# Nanobody side chains at the interface with a phage protein

The target, a phage protein or possibly one domain of it: MLDLTAINANLYQIKMADGETLTLKRPTQALFESIIKIGELSKNSTDSKVMEQVMEIFCRILNRNTSNKSFTLGELQDDYDFTVALMVIGDYMKYYADEITAKVNFQVAQ

The starting nanobody, numbered sequentially along its chain: QVQLVESGGGLVQAEGSLRLSCLVSGDAETQGLIGWYRQAPGKQREFVARIIFNVITSYADSVRGRFTISKDNSKKTLYLQMGSLQPEDTAVYYCRLLGNNPYWGQGTQVTVSS

Computed backbone of the complex, before any changes:
């Protein structure tokens, strides 16, 4: 039997600048597509537009928390610079992508 | 202070290959948005290839399938492997790091002869 409650195990955790630890759920399909789409968007967009999209994705990722916290773009733009947002997005994607990839490679071991 | 130093340009015959390098020095340890641009004489600078979040690559339509961008974080070096080069690829190629203080390199000349 497929147990969907297992999807909420081993969630990504991040320690925020204020010392608080947030637990973040897997990206929804829409969020994942938005992250991937940045590559195509950046192809035809100004630097400032790409940077804005990165900060918006960062906000959406933090709003995947399990603590009923709500972050706004303005708040994050005041508290975090662009390079921090890039690091967080990259690490979040790697965590969930590597977990999926590791599971598949384990089953196909050859 | 961040410096970007391109190298690997030169003269090559059509259908040839070159590999460009961009060494990133200074305080730019988080390089989640870095790429290559080019400018032919009399034309505007145009996007060539980019790596985002260290995992997502993006290419201009004119180079997709022929060029490959890659990055070696331990060497702080961005690469552009250019294959099947054509005279239209002749340009000065620039490395660009995007961030709060976006940076350009000095450029490296690539000339493709027919």
């Amino acid at each position: 039997m497929l147990d969907l409650t297992a999807i909420n195990a081993n969630l990504y955790q991040i320690k925020m600048a204020d010392g608080e630890t947030l637990t973040l759920k897997r990206p929804t399909q829409a969020l994942f597509e938005s992250i991937i789409k940045i590559g195509e968007l950046s192809k035809n967009s100004t630097d400032s537009k790409v940077m804005e999209q990165v900060m918006e994705i960062f906000c959406r990722i933090l709003n995947r928390n399990t603590s009923n916290k709500s972050f706004t773009l303005g708040e994050l733009q005041d508290d975090y610079d662009f390079t921090v947002a890039l690091m967080v997005i990259g690490d979040y994607m790697k965590y969930y992508a590597d977990e999926i990839t590791a599971k598949v490679n384990f089953q196909v071991a050859q | 202070q961040v410096q970007l130093v391109e190298s690997g340009g030169g003269l090559v015959q059509a259908e040839g290959s070159l590999r460009l390098s961009c060494l990133v020095s200074g305080d730019a340890e988080t390089q989640g948005l870095i790429g290559w641009y080019r400018q032919a004489p009399g034309k505007q600078r145009e996007f060539v290839a980019r790596i985002i979040f260290n995992v997502i690559t993006s290419y201009a339509d004119s180079v997709r399938g022929r060029f490959t961008i890659s990055k070696d974080n331990s060497k702080k070096t961005l690469y552009l492997q250019m294959g099947s080069l054509q005279p239209e690829d002749t340009a000065v190629y620039y490395c660009r790091l995007l961030g709060n203080n976006p940076y350009w390199g000095q450029g490296t000349q690539v000339t493709v002869s027919s």

Every structure here is a prediction, and every binding outcome is inferred from those predictions rather than measured.

## CDR2 and CDR1 against the target's helices

The predicted verdict on S58G is essentially unchanged binding. The binder's Ser58, in CDR2, rests against the target's Gly39 and hydrogen-bonds to its backbone, whereas glycine only grazes Gly39 and Glu40. The binder's Arg50 also loses its bond to the backbone of the target's Ser42. These polar contacts appear dispensable, but removing them gains nothing, so the starting design remains the running best.

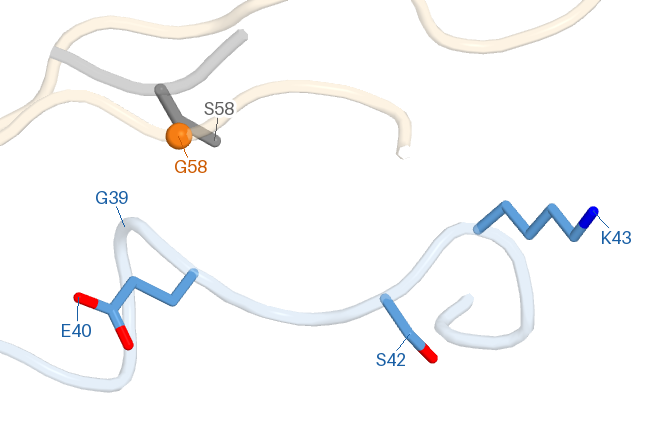
S58G, with the old side chain in gray, the new one in orange, and the target's Gly39, Glu40, Ser42 and Lys43 in blue. These views use one predicted model apiece and draw its polar contacts as dashes; the text follows the consensus of the predictions, so the two can differ.

The L33F variant's modelled affinity for the target is higher than that of the running best. In CDR1, Leu33 lies against the target's Phe82 and Leu86. Phenylalanine keeps Leu86 and reaches Val50, while the binder's Leu98 takes up the contact with Phe82. The binder's Tyr59 also gains a backbone hydrogen bond to the target's Lys43, and its Asn100 meets the target's Asp81. The larger ring probably fills this hydrophobic space more completely. L33F is carried forward.

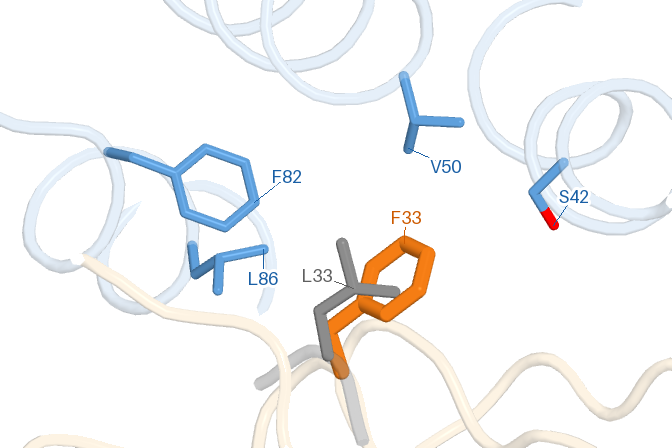
L33F beside the target's Ser42, Val50, Phe82 and Leu86.

Upon S58T, the complex is predicted to form about as readily as before. Threonine gives up serine's hydrogen bond to the target's Gly39 but lies against both Gly39 and Lys43. Together with the glycine variant, this suggests that position 58 accepts various small residues. Serine stays.

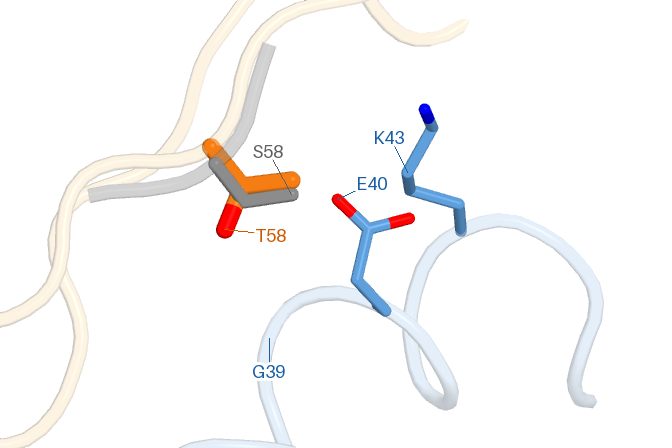
S58T beside the target's Gly39, Glu40 and Lys43.

Predicted affinity following F53M decreases sharply from that of the running best. Phe53, in CDR2, nestles among the target's Ile35, Ile38, Val54, Leu86 and Ile89, and with methionine the binder cannot be placed reliably. Methionine is hydrophobic too, so the pocket seems to need the breadth and rigidity of a ring as well as a nonpolar surface.

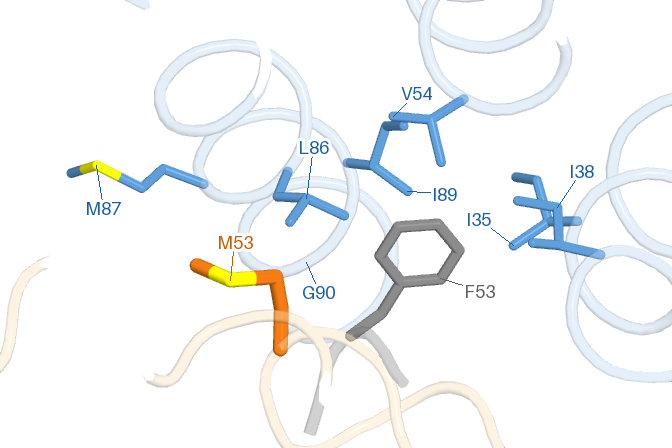
F53M among the target's Ile35, Ile38, Val54, Leu86 and Ile89.

## CDR3 and the polar side of CDR2

The computed verdict on G99L is greatly reduced binding. Gly99, in CDR3, only brushes the target's Met51, Phe82 and Thr83, and the leucine variant has no dependable binding arrangement. Nearby hydrophobic residues do not guarantee room for another. Leucine may crowd the interface, or the loop may need a backbone shape that glycine adopts more easily.

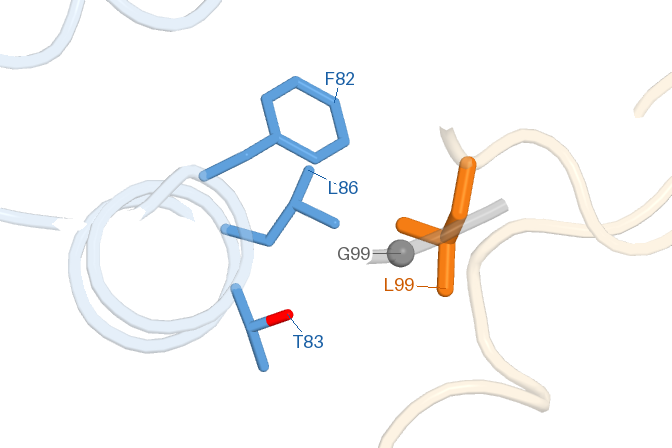
G99L near the target's Phe82, Thr83 and Leu86.

Compared with the running best, the N101R variant has a higher predicted affinity. Neither asparagine nor arginine makes a lasting contact with the target from this CDR3 position. In fact, the binder's Asn100 loses its hold on the target's Asp81, and its Phe53 slips away from the target's Val54. The contacts do not explain the gain. N101R is carried forward, making L33F+N101R the running best.

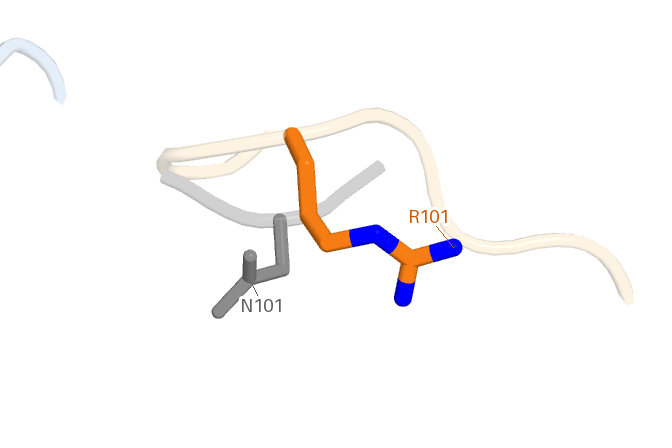
N101R, with no target residue close enough to be drawn.

With R50L, the modelled complex forms about as readily as that of the running best. The binder's Arg50, in CDR2, lies against the target's Ser42 and hydrogen-bonds to its side chain and backbone. Leucine only skims Gly39 and Ser42, while the binder's Asn100 returns to the target's Asp81. The hydrogen bonds may be worth little overall, since polar groups must give up water to form them. Arginine is retained.

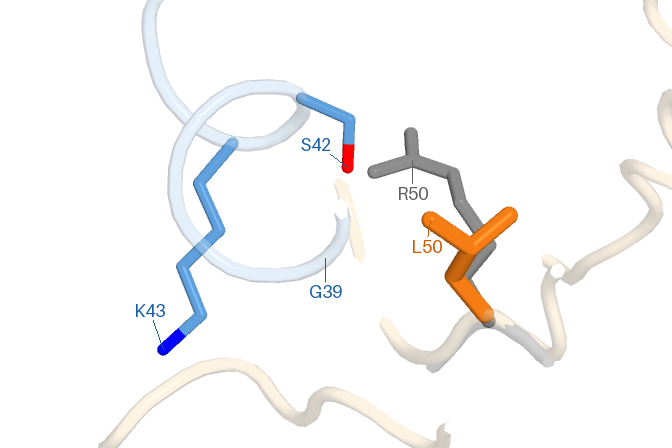
R50L beside the target's Gly39, Ser42 and Lys43.

Following P102Y, computed affinity falls steeply. Proline and tyrosine alike make only glancing contact with the target's Asp47, and the binder's Asn100 even regains contact with the target's Asp81. The contacts do not account for the loss, although a bulky ring might be hard to accommodate at this end of CDR3.

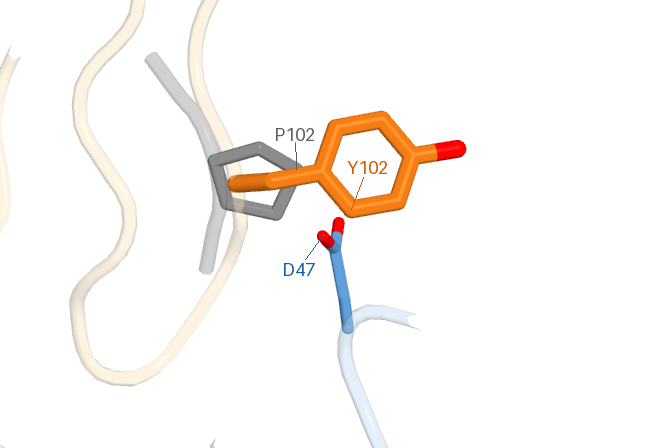
P102Y near the target's Asp47.

## Around the target's Ile38 and Leu86

For F33N, the predicted verdict is much weaker binding. In the running best, the binder's Phe33 touches the target's Ser42, Val50 and Leu86, and with asparagine no trustworthy complex emerges. A short polar amide probably leaves this largely hydrophobic space underfilled and finds few hydrogen-bonding partners there.

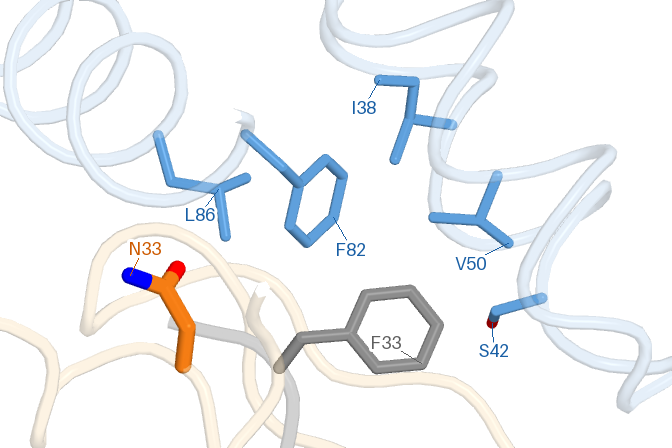
F33N among the target's Ile38, Ser42, Val50, Phe82 and Leu86.

The F53E variant's expected affinity is far lower than that of the running best. The ring it removes sits against the target's Ile35, Ile38, Leu86 and Ile89, and the glutamate variant does not settle into a reliable position. Burying a charge among nonpolar side chains is costly, but since methionine also fares badly, losing the ring may be damaging enough by itself.

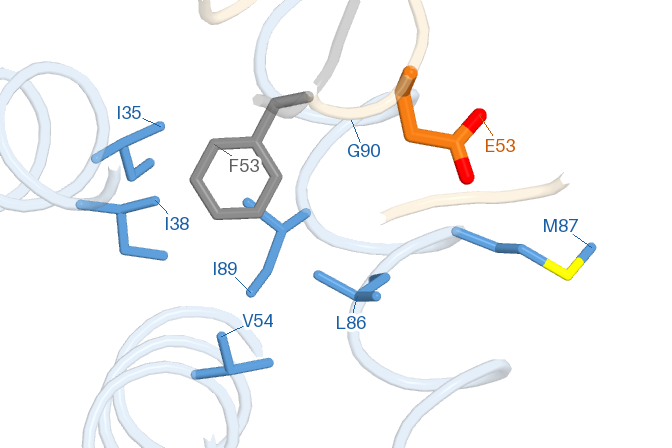
F53E among the target's Ile35, Ile38, Leu86 and Ile89.

Upon F33V, the complex is predicted to form far less readily. Valine keeps position 33 hydrophobic, yet the binder's placement becomes uncertain. This short side chain presumably cannot span the distance between the target's Ser42, Val50 and Leu86 as phenylalanine does.

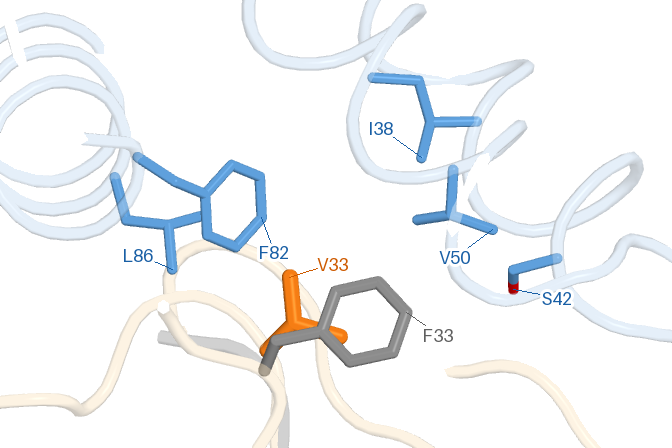
F33V among the target's Ile38, Ser42, Val50, Phe82 and Leu86.

Modelled affinity after I52W drops far below that of the running best. Ile52, in CDR2, rests on the target's Ile38. Tryptophan instead lies against Ile36 and Gly39 and hydrogen-bonds to the backbone of Ile35, and the whole binder shifts. The binder's Arg50 and Asn54 find new bonds to the target's backbone, but its Thr30, Tyr59 and Leu98 lose the target's Thr83, Lys43 and Met51, respectively. The large ring seems to win its contacts by displacing a better overall fit.

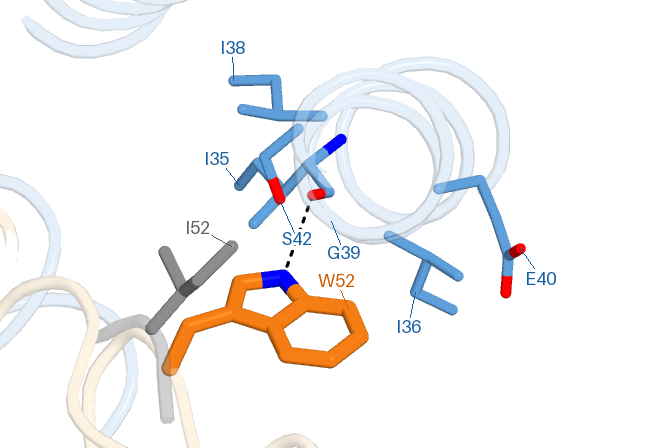
I52W beside the target's Ile35, Ile36, Ile38 and Gly39.

The verdict on G32R is a large drop in predicted binding. Gly32, in CDR1, hardly reaches the target's Leu86, whereas arginine presses against Leu86 and Met87. Again the binder moves. Its Phe33 loses the target's Ser42, and its Arg50 gives up contacts there while gaining a bond to the backbone of the target's Leu41. A long, charged side chain probably suits this nonpolar spot poorly and pushes its neighbors out of place.

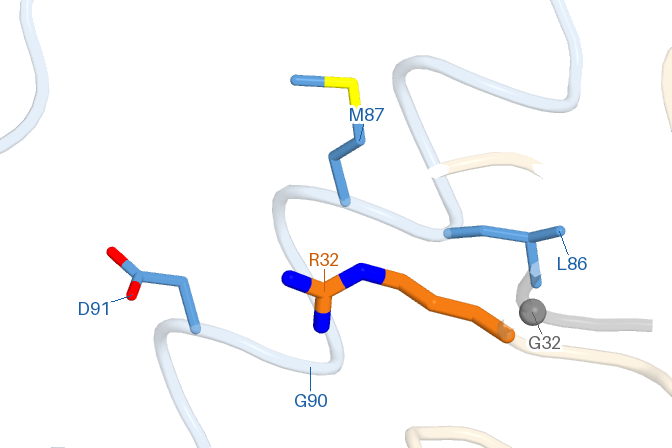
G32R beside the target's Leu86, Met87, Gly90 and Asp91.

Relative to the running best, the I52Y variant has a much lower computed affinity. Tyrosine replaces the isoleucine that meets the target's Ile38, and no convincing binding arrangement is found. Both aromatic replacements fare badly, which suggests that the space beside this helix fits only a compact side chain.

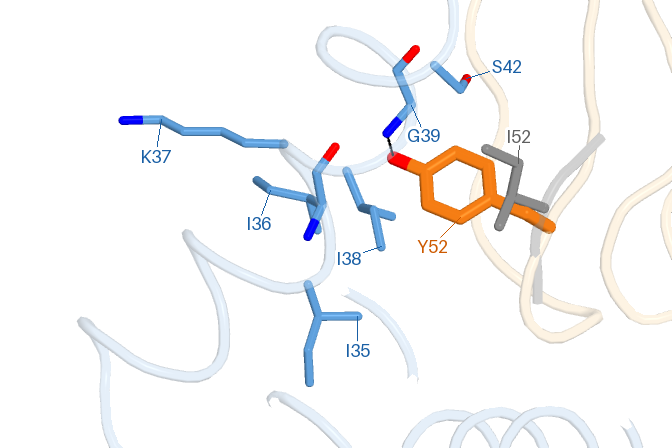
I52Y beside the target's Ile35, Ile36, Ile38 and Gly39.

With G32A, the complex is expected to form about as readily as before. Alanine, like glycine, makes only slight contact with the target's Leu86, and the binder's Phe53 picks up the target's Gly90. There seems to be room for a methyl group where arginine is disruptive, but no benefit follows, and glycine stays.

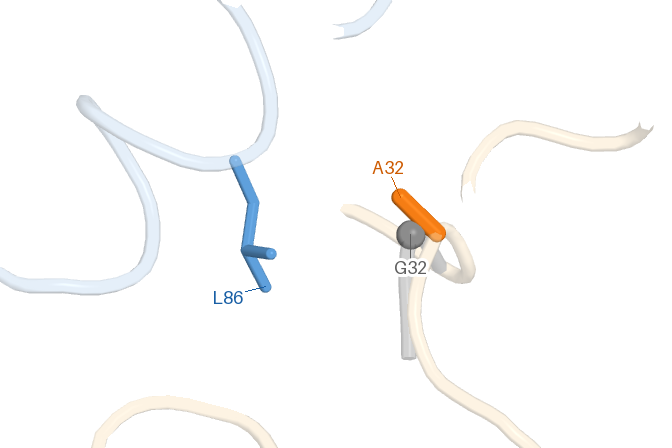
G32A near the target's Leu86.

## The loops facing the target's Asp47, Val50 and Ile36

Predicted affinity following L98P decreases greatly. Leu98, in CDR3, lies across the target's Asp47, Met51 and Phe82, and the proline variant cannot be positioned with any assurance. Proline has a shorter reach, restricts the backbone and lacks an amide hydrogen, so it may both remove these contacts and distort the loop.

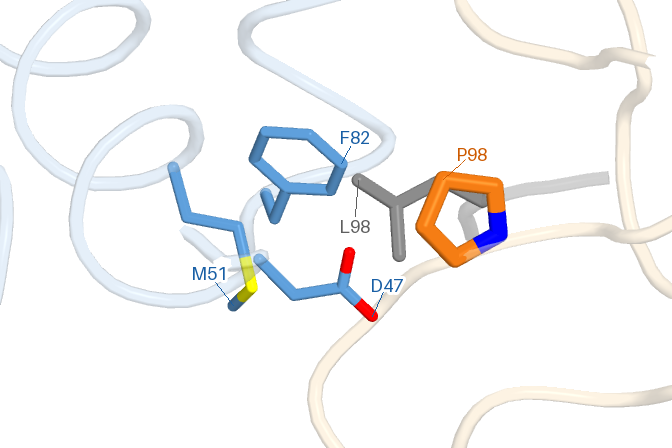
L98P beside the target's Asp47, Met51 and Phe82.

The modelled verdict on F33I is reduced binding, though less severely than with valine or asparagine. Isoleucine keeps the target's Leu86 but misses Ser42 and Val50. The binder's Tyr59 also loses its backbone bond to the target's Lys43, and its Thr30 leaves the target's Thr83. Across the residues tried at position 33, hydrophobic size and reach appear to matter, with phenylalanine supplying the most.

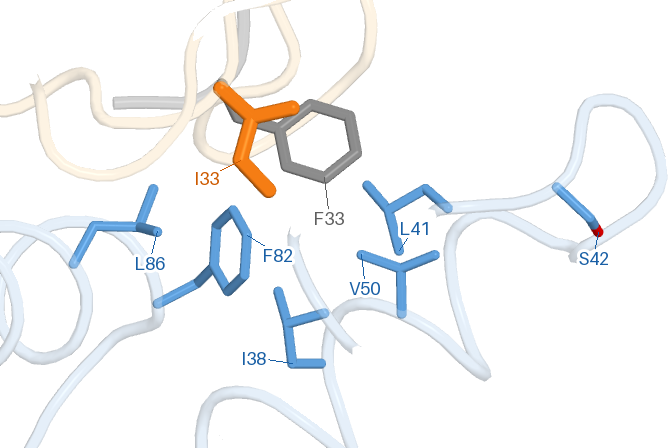
F33I among the target's Ile38, Ser42, Val50, Phe82 and Leu86.

The P102A variant's predicted affinity is about the same as that of the running best. Alanine grazes the target's Asp47 just as proline does, and the other contacts hold. Proline's rigidity therefore seems unnecessary, and the earlier loss with tyrosine more likely reflects bulk. Proline is kept.

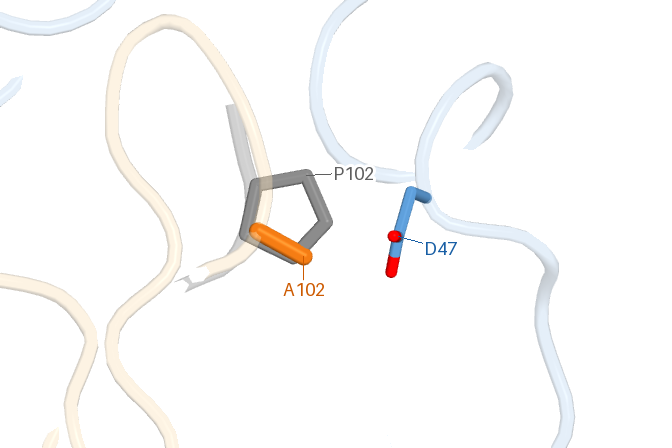
P102A near the target's Asp47.

Upon I56V, the complex is predicted to form more readily. Ile56, in CDR2, touches the target's Ile35 and Ile36, and valine keeps only Ile36. Meanwhile the binder's Phe53 regains the target's Val54, and its Asn100 again lies against and hydrogen-bonds to the target's Asp81. Trimming a methyl group may let the binder seat more comfortably, so that a small local loss is repaid elsewhere. I56V is carried forward.

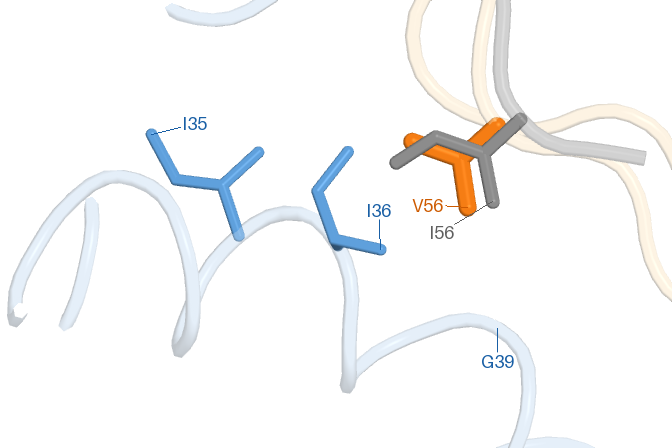
I56V beside the target's Ile35, Ile36 and Gly39.

## The interface as a whole

The best design overall is L33F+N101R+I56V: QVQLVESGGGLVQAEGSLRLSCLVSGDAETQGFIGWYRQAPGKQREFVARIIFNVVTSYADSVRGRFTISKDNSKKTLYLQMGSLQPEDTAVYYCRLLGNRPYWGQGTQVTVSS

Its predicted binding is far better than that of the starting design, although the modelled interface carries only moderate confidence.

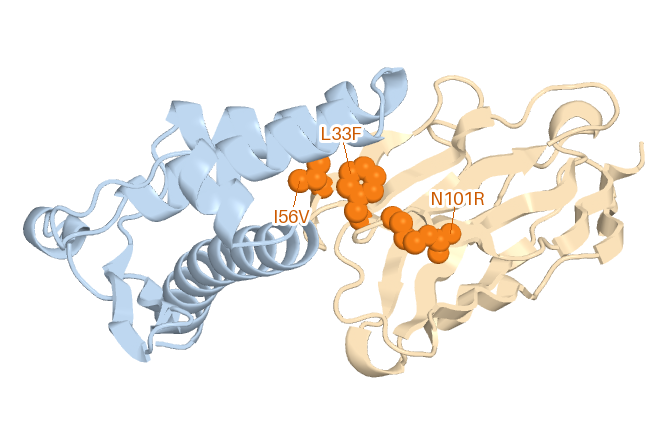
The whole final complex, with the target in pale blue, the binder in pale orange, and the side chains changed by L33F+N101R+I56V as orange spheres.

The predictions favor a binder that covers the target's hydrophobic helical surface with closely fitted side chains. Phenylalanine is preferred at binder position 53, among the target's Ile35, Ile38, Val54, Leu86 and Ile89, and at position 33, against the target's Ser42, Val50 and Leu86. The binder's Leu98 extends this cover to the target's Met51 and Phe82. Beside the rings, compact hydrophobic residues do best: isoleucine at 52 against the target's Ile38, and valine at 56 against its Ile36.

The polar contacts that were probed seem more negotiable, since binder positions 50 and 58 can lose their hydrogen bonds with little predicted effect. The salt bridge from the binder's Arg96 to the target's Asp47 and the bond from its Asn100 to the target's Asp81 are present in the final model, but neither binder residue is varied. Arginine is favored at 101 for reasons the contacts do not reveal.

The predictions disfavor smaller or polar replacements for either phenylalanine, aromatic rings at 52, and proline at 98. They also favor keeping positions 32, 99 and 102 small, because a residue that hardly touches this target does not necessarily have room to grow.